The surface this nanobody covers is a patch of strands and loops on a peptidase from Streptomyces. It is mostly polar, with charged groups and a few hydrophobic side chains mixed in.

The target's sequence is: MTYYAIAPGHQVNVRRGPSTDSELVKVLPQGSSVPIRCQSRGETVSGPCGTTDIWDCIAPGQYVSDAYVKTGSSDFVAARCSG

And the nanobody starts as: QVQLVESGGGLVQAGDSLRLSCAASGRTLSIAAVAWFRQAPGKEREFVAAILWFIGTTYYADSVRGRFTISKDNAKNTVNLRMNSLKSEDTAIYYCAALAGDGAPDRFPAEYFNYWGQGTQVTVSS

Co-folded model of the target and the binder:
Amino acid sequence: MTYYAIAPGHQVNVRRGPSTDSELVKVLPQGSSVPIRCQSRGETVSGPCGTTDIWDCIAPGQYVSDAYVKTGSSDFVAARCSG
Amino acid sequence: QVQLVESGGGLVQAGDSLRLSCAASGRTLSIAAVAWFRQAPGKEREFVAAILWFIGTTYYADSVRGRFTISKDNAKNTVNLRMNSLKSEDTAIYYCAALAGDGAPDRFPAEYFNYWGQGTQVTVSS
């Protein structure tokens, strides 16, 4: 399973769904890496890796804005989430 | 869309204390951090202090550490800067700024900040 680094020097919120209106589940500290199980469109977020409406599902019920994940792409790098 | 309004500036004597407030309104759930910056005449805008919106972690410039305290009132969506032991070098326009996002950096250059207040003047006389 490929892991992607969170942008250097950043922590990132983990949300229940693909929006900042969703419950805050936890915060990933600086130096974290995450897998991307699937990706969804959701709220547009600006971050160190750009402005995007892509959200990464890293575990069941856990979403991180792709604006904080170093995938090397501004597009999808994994399958879209079912739903 | 976030609006920021600063208040609490004024003229004080060296050694005095002053409290600045920054009231945030609009889409405040998109705020990741709030910071205070200041700009003295003829100088570049410099970082003073920051607080992470959700966790409450605080950061301070070396020049103010131990003298200034940043805090957030969650019920009022306000961020306060309590400034103690003021010096003439603290004279500046103080700006409240908000970083939009869903994460937070460990450094706070002014260009990261998406929303800015109009500023409030603090003048410290000797």

Every structure and outcome here comes from computation, with nothing measured at the bench. Residues are numbered sequentially along each chain, without an antibody numbering scheme.

At the start, the binder's CDR3 lies along a target strand, with Asp102 and Ala104 pairing backbone to backbone with target Asn13 and Gln11. Asp102 also forms a salt bridge with target Arg15. In CDR2, Leu52 and Ile55 rest on target Gln11 and Val27, and in CDR1, Arg27 pairs with target Glu43. We compare each mutant with the current lead, the best design so far.

We begin by changing Leu29 to Lys in CDR1 and Ile55 to Val in CDR2, and the prediction comes out about level. Leucine only grazes the target, whereas lysine makes a salt bridge with target Asp21. Valine stays on target Val27. An exposed charge pair may barely repay the cost of shedding water. The starting design remains the current lead.

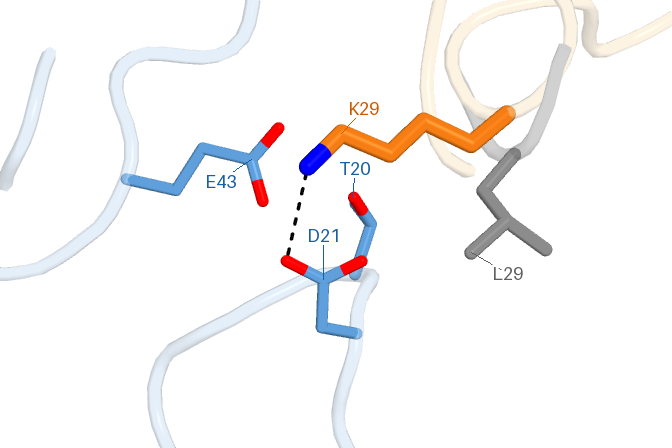
Leu29 to Lys, with the old side chain in gray, the new in orange, and target Thr20, Asp21 and Glu43 in blue. These views use one predicted model apiece and draw its polar contacts as dashes; the text follows the consensus of the predictions, so the two can differ.

In CDR3, Pro105 to Gly with Asp106 to Ser is expected to help. Contact actually thins here: proline's packing against target His10 goes, as do aspartate's backbone bond to target Gly9 and its packing on Gly9 and Gln30. Elsewhere, binder Leu29 gains a backbone hydrogen bond to target Arg15. Perhaps a more flexible loop lets the whole binder settle better. This becomes the current lead.

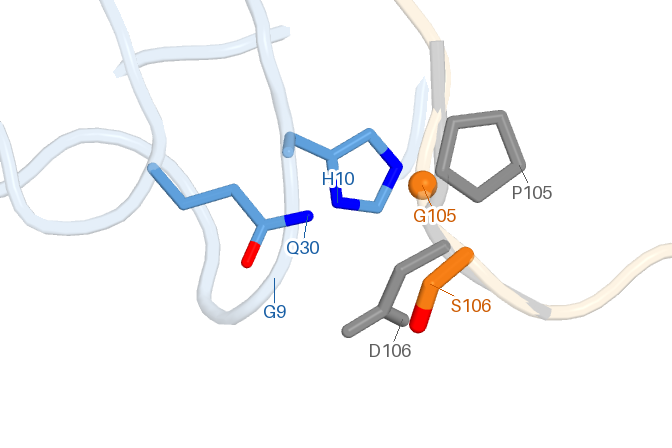
Pro105 to Gly and Asp106 to Ser, beside target Gly9, His10 and Gln30.

Now take Leu52 to Arg and Tyr59 to Phe, both in CDR2. This mutant comes out behind in the prediction. Arginine keeps leucine's contact with target Gln11 and adds hydrogen bonds to it and to the Gly9 backbone, while position 59, without its hydroxyl, loses a faint contact with target Gln30. The new bonds may not compensate for confining a long, charged side chain.

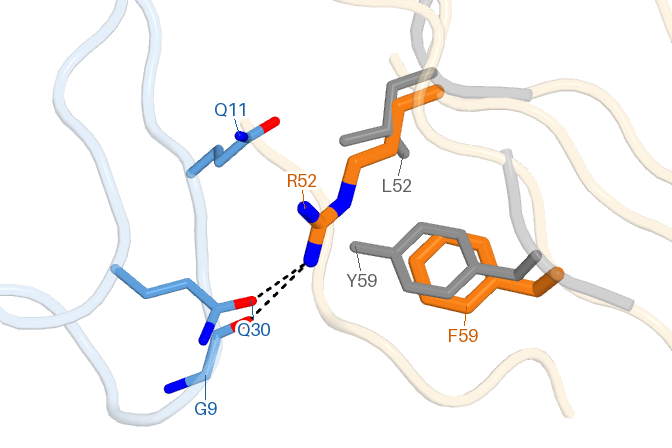
Leu52 to Arg and Tyr59 to Phe, with target Gly9, Gln11 and Gln30.

Ser30 to Arg in CDR1, together with Gly105 to Ser, is expected to hurt a great deal. Ser30 only skims target Thr20; arginine instead pairs with target Glu43, and Ser105 leans on target His10. But binder Arg27 loses its links to target Thr20, Asp21 and Glu43. The new arginine seems to displace a better-connected one.

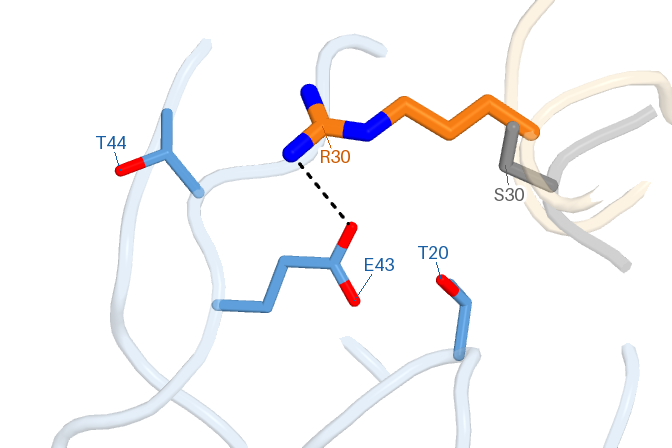
Ser30 to Arg, near target Thr20, Glu43 and Thr44.

With Ser30 to Asn and, in CDR3, Gly101 to Thr, the design comes out far behind in the prediction. Both positions go from glancing to closer contact, asparagine against target Thr20 and threonine hydrogen-bonded to target Tyr68. Meanwhile, binder Arg27 lets go of target Thr20 and Glu43, and binder Asp102 loses its backbone bond to Tyr68. Again, new contacts apparently cost more valuable ones.

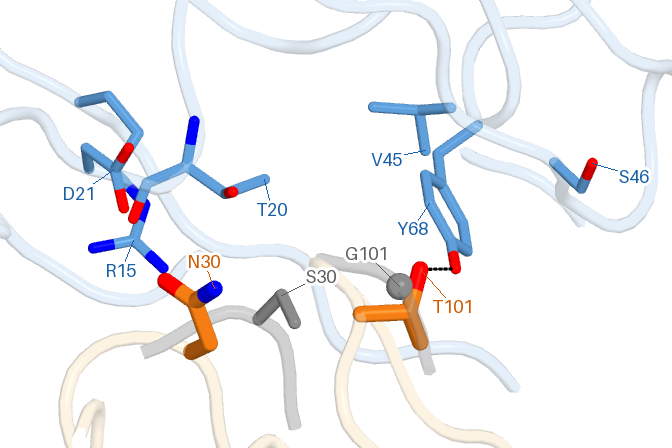
Ser30 to Asn and Gly101 to Thr, among target Arg15, Thr20, Asp21, Val45, Ser46 and Tyr68.

Pair Ser30 to Asn with Gly105 to Arg, and the combination is expected to hurt badly. The original small residues sit lightly by target Thr20 and by Gly9 and His10. The mutant cannot be placed reliably on the target, so we have no new contacts to interpret, and crowding is only a guess.

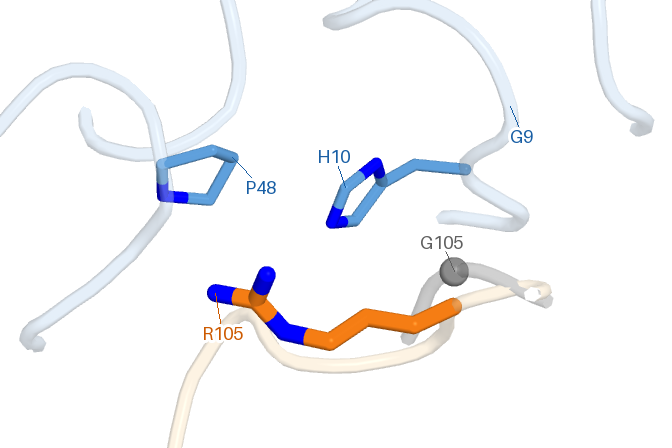
Gly105 to Arg, laid onto the earlier design's pose beside target Gly9, His10 and Pro48.

Next, Ala104 to Val and Ser106 to Ile, both in CDR3, put the mutant behind in the prediction. Position 104 keeps its backbone bond to target Gln11, and position 106 still only brushes target Gly9 and Gln30. The contacts don't explain the drop, although the added hydrophobic bulk finds nothing new to rest against.

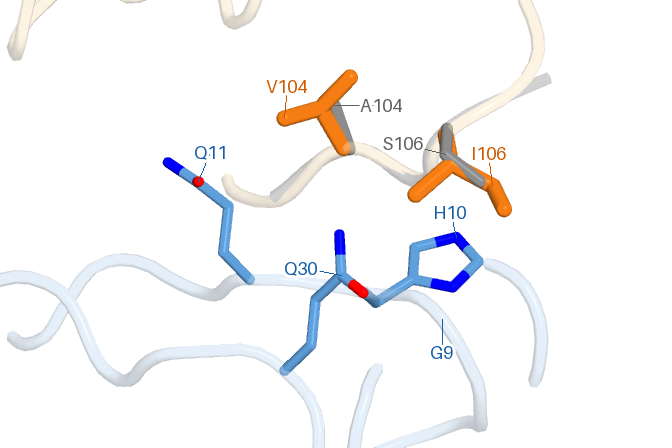
Ala104 to Val and Ser106 to Ile, alongside target Gly9, His10, Gln11 and Gln30.

What about Gly101 to Arg with Ala104 to Asn? It comes out far behind in the prediction. In the current lead, Gly101 lies near target Val45 and Tyr68, and Ala104 bonds to the backbone of target Gln11. No trustworthy arrangement emerges for the mutant. Larger side chains may keep this stretch from approaching the target strand.

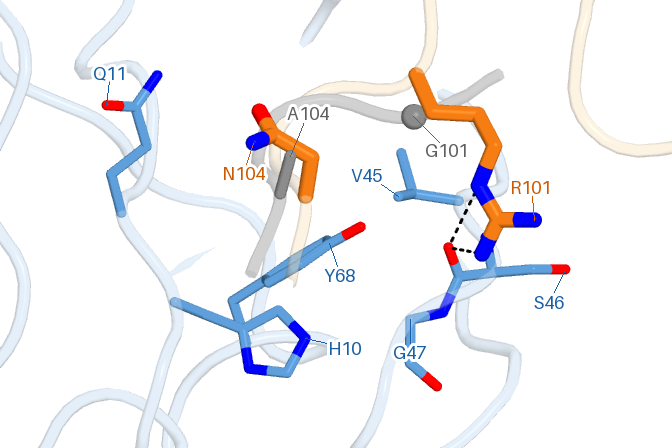
Gly101 to Arg and Ala104 to Asn, with target His10, Gln11, Val45 and Tyr68.

Changing Ile55 to Leu and, in CDR3, Gly103 to Ser is expected to hurt. Leucine reaches target Gln11 as well as Val27. Serine trades glycine's backbone bond to target Tyr68 for hydrogen bonds to target His10 and the Gln11 backbone, and presses against Val12 and Tyr68. Binder Ala104 loses its own bond to that backbone, suggesting that the hydroxyl competes with the pairing between chains.

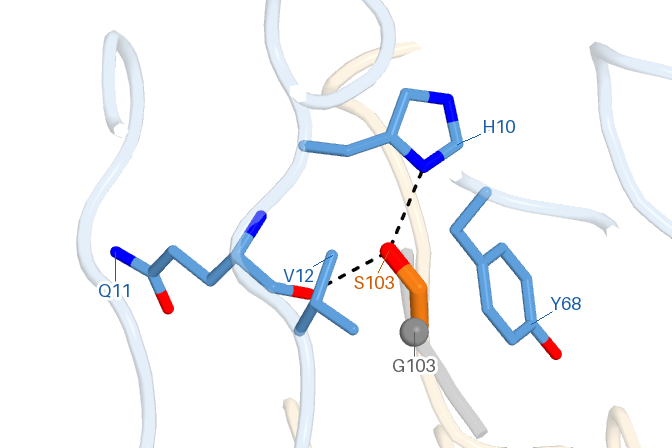
Gly103 to Ser, amid target His10, Gln11, Val12 and Tyr68.

The mutant carrying Ala104 to Thr and Gly105 to Arg lands far behind in the prediction. Threonine preserves the backbone bond to target Gln11, and arginine lies against target His10, which glycine hardly reaches. Binder Leu52, however, comes off Gln11. Extra bulk in CDR3 may disturb the seating of neighboring CDR2.

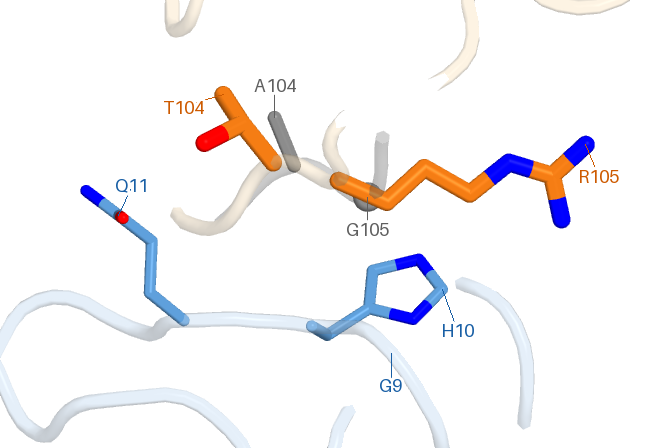
Ala104 to Thr and Gly105 to Arg, next to target Gly9, His10 and Gln11.

Leu29 to Ser plus Leu52 to Trp is expected to hurt. Serine retains the backbone bond to target Arg15 and adds a hydrogen bond to target Asp21. Tryptophan sits on target Gln11 as leucine does, gaining no new partner for all its size. These contacts offer no clear reason for the setback.

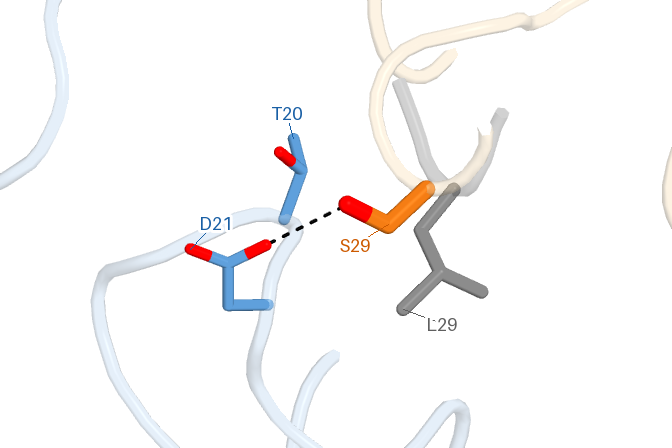
Leu29 to Ser, by target Thr20 and Asp21.

When we change Leu29 to Tyr and Asp102 to Glu, the design comes out far behind in the prediction. Tyrosine adds contact with target Thr20 and Asp21. Glutamate keeps the salt bridge to target Arg15 and the backbone pairing with Asn13, but loses the other hydrogen bond to Asn13 and the backbone bond to Tyr68, spreading onto target Val45, Trp55 and Tyr68. The charge is unchanged, so the extra length may spoil a close polar fit.

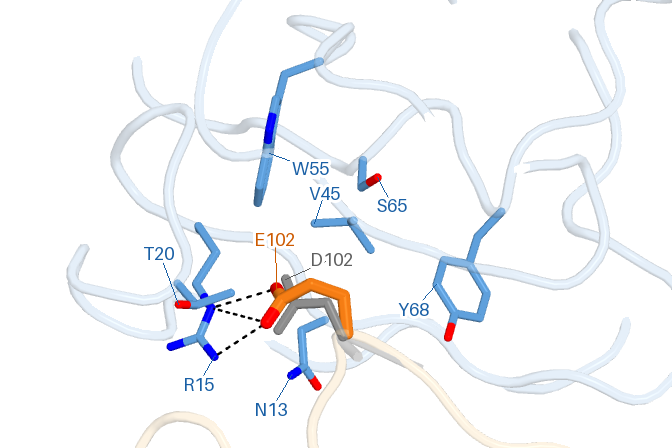
Asp102 to Glu, surrounded by target Asn13, Arg15, Thr20, Val45, Trp55 and Tyr68.

Arg27 to Tyr in CDR1 and Thr57 to Ser in CDR2 are together expected to hurt severely. Arginine ties into target Thr20, Asp21 and Glu43, while threonine only grazes target Gln11. The mutant's placement is too uncertain to read, but losing the positive charge facing those acids is a plausible cause.

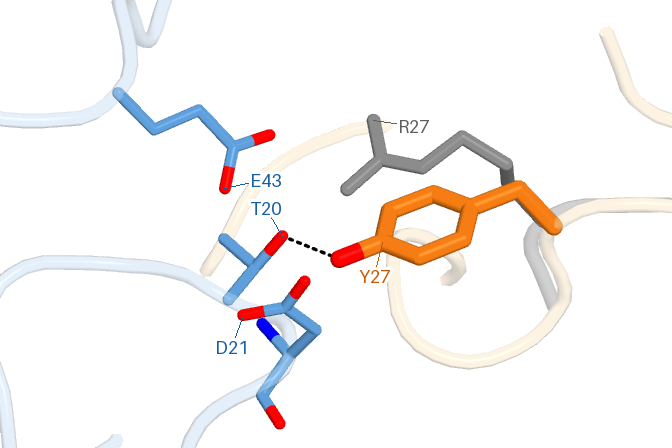
Arg27 to Tyr, with target Thr20, Asp21 and Glu43.

Now consider Leu29 to Lys with Phe113 to Met in CDR3. This comes out ahead in the prediction. Lysine keeps the backbone bond to target Arg15 and adds packing against target Asp21, an acidic neighbor that should suit it. Neither residue at 113 holds a contact with the target. Lys29 brought no net gain earlier, with another partner and background, so we cannot credit it alone. Both changes join the current lead.

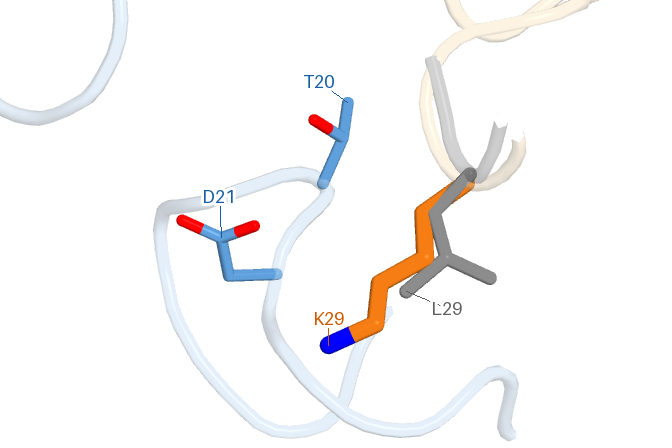
Leu29 to Lys, near target Thr20 and Asp21.

Ile55 to Val, combined with Tyr112 to Asp in CDR3, is expected to help. Valine rests on target Val27 just as isoleucine does, and position 112 has no lasting contact before or after. The contacts at these positions leave the gain unexplained; an effect on loop shape or overall charge is possible. We carry both forward in the current lead.

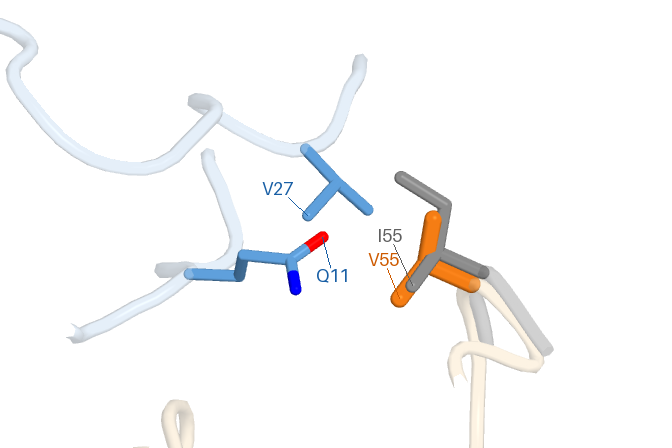
Ile55 to Val, beside target Gln11 and Val27.

With Asp102 to Gln and Gly105 to Ala, the mutant falls behind in the prediction. Glutamine hydrogen-bonds to target Asn13, Arg15 and Thr20, but being neutral, it cannot keep the salt bridge. Alanine replaces glycine's backbone bond to target His10 with packing, and binder Arg27, Thr57 and Tyr59 lose hydrogen bonds. Both the lost charge and the added methyl could contribute.

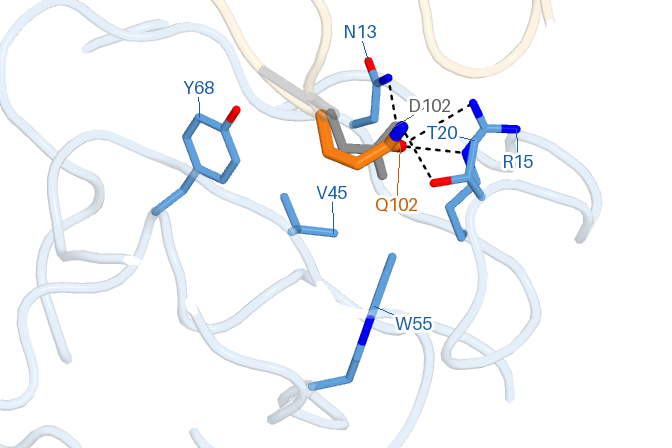
Asp102 to Gln, among target Asn13, Arg15, Thr20, Val45, Trp55 and Tyr68.

Take Arg27 to Met and Val55 to Phe: the pair is expected to hurt. Phenylalanine covers target Gln11 as well as Val27, but methionine keeps none of arginine's links to target Thr20, Asp21 and Glu43. Binder Lys29 also loses its backbone bond to target Arg15. Broader packing apparently cannot replace that polar network.

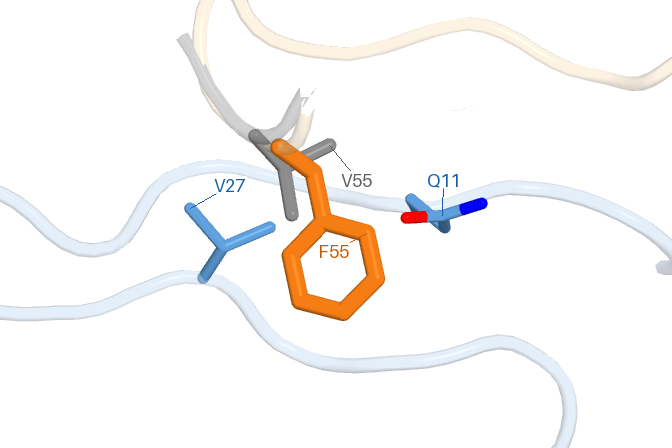
Val55 to Phe, with target Gln11 and Val27.

Within CDR2, Leu52 to Phe and Phe54 to Leu come out behind in the prediction. Position 52 stays against target Gln11. Phe54 spans target Arg15 and Leu24, whereas leucine reaches only Leu24. Binder Lys29 also loses its bond to Arg15, and Asp102 its packing there, so the ring at 54 may help hold that target arginine in place.

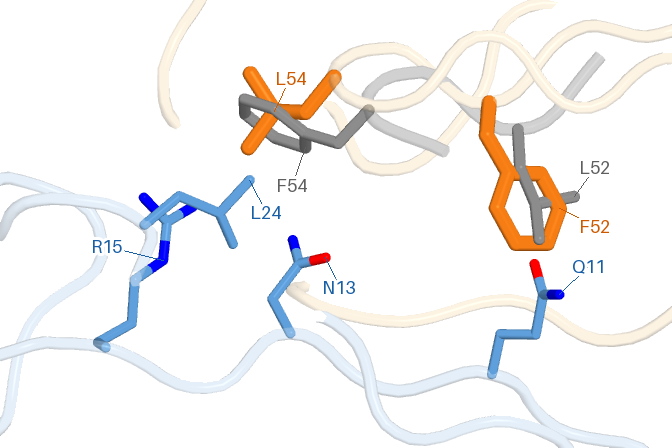
Leu52 to Phe and Phe54 to Leu, by target Gln11, Asn13, Arg15 and Leu24.

Leu52 to Ala with Gly103 to Val is expected to hurt greatly. In the current lead, leucine rests on target Gln11 and glycine's backbone bonds to target Tyr68. The mutant yields no dependable complex. Alanine may be too short for its partner, and branched valine too bulky for so close an approach.

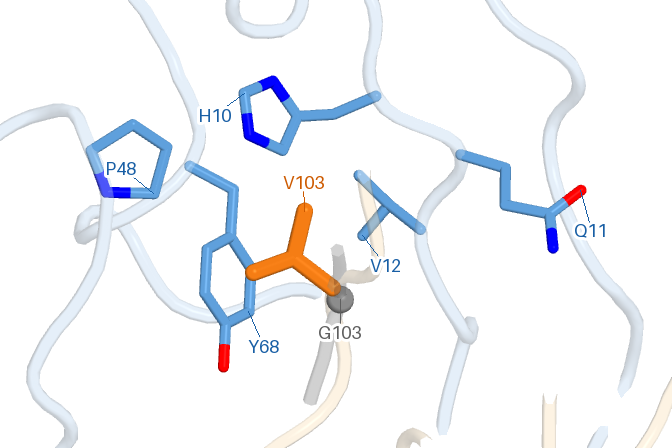
Gly103 to Val, near target His10, Gln11, Val12, Pro48 and Tyr68.

So the best design overall carries Leu29 to Lys, Ile55 to Val, Pro105 to Gly, Asp106 to Ser, Tyr112 to Asp and Phe113 to Met. It comes out far ahead of the start in the prediction, with a confidently modelled interface.

Its sequence is: QVQLVESGGGLVQAGDSLRLSCAASGRTKSIAAVAWFRQAPGKEREFVAAILWFVGTTYYADSVRGRFTISKDNAKNTVNLRMNSLKSEDTAIYYCAALAGDGAGSRFPAEDMNYWGQGTQVTVSS

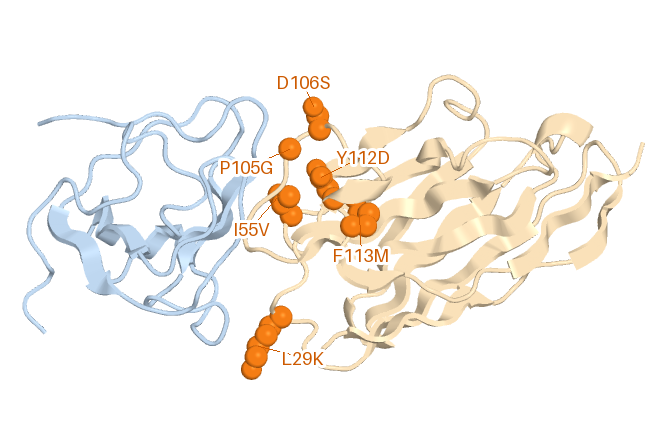
The whole final complex, with the target in pale blue, the binder in pale orange, and side chains that differ from the start as orange spheres.

What, then, does this target want? The changes all come in pairs, so lessons about single positions are inferences. The predictions favor charged anchors on the binder: Arg27, facing target Thr20, Asp21 and Glu43, and Asp102, a short acid fitted to target Asn13 and Arg15. Around Asp102 they favor very small residues, Gly101, Gly103, Ala104 and Gly105, followed by Ser106, probably so that the loop's backbone can bond to target His10, Gln11 and Tyr68.

In CDR2, they favor a medium-sized Leu52 on target Gln11, an aromatic Phe54 across target Arg15 and Leu24, and a compact Val55 on target Val27, with Thr57 and Tyr59 offering hydrogen bonds to target Gln11 and Gln30. Binder Lys29 sits by target Asp21 and bonds to Arg15 through its backbone, while Asp112 and Met113 accompany gains without any steady contact.

The predictions argue against removing either anchor's charge, lengthening the acid at 102, enlarging Ser30, or adding bulk to the small CDR3 residues. Above all, they favor preserving the anchors and the backbone pairing over adding new contacts at their expense.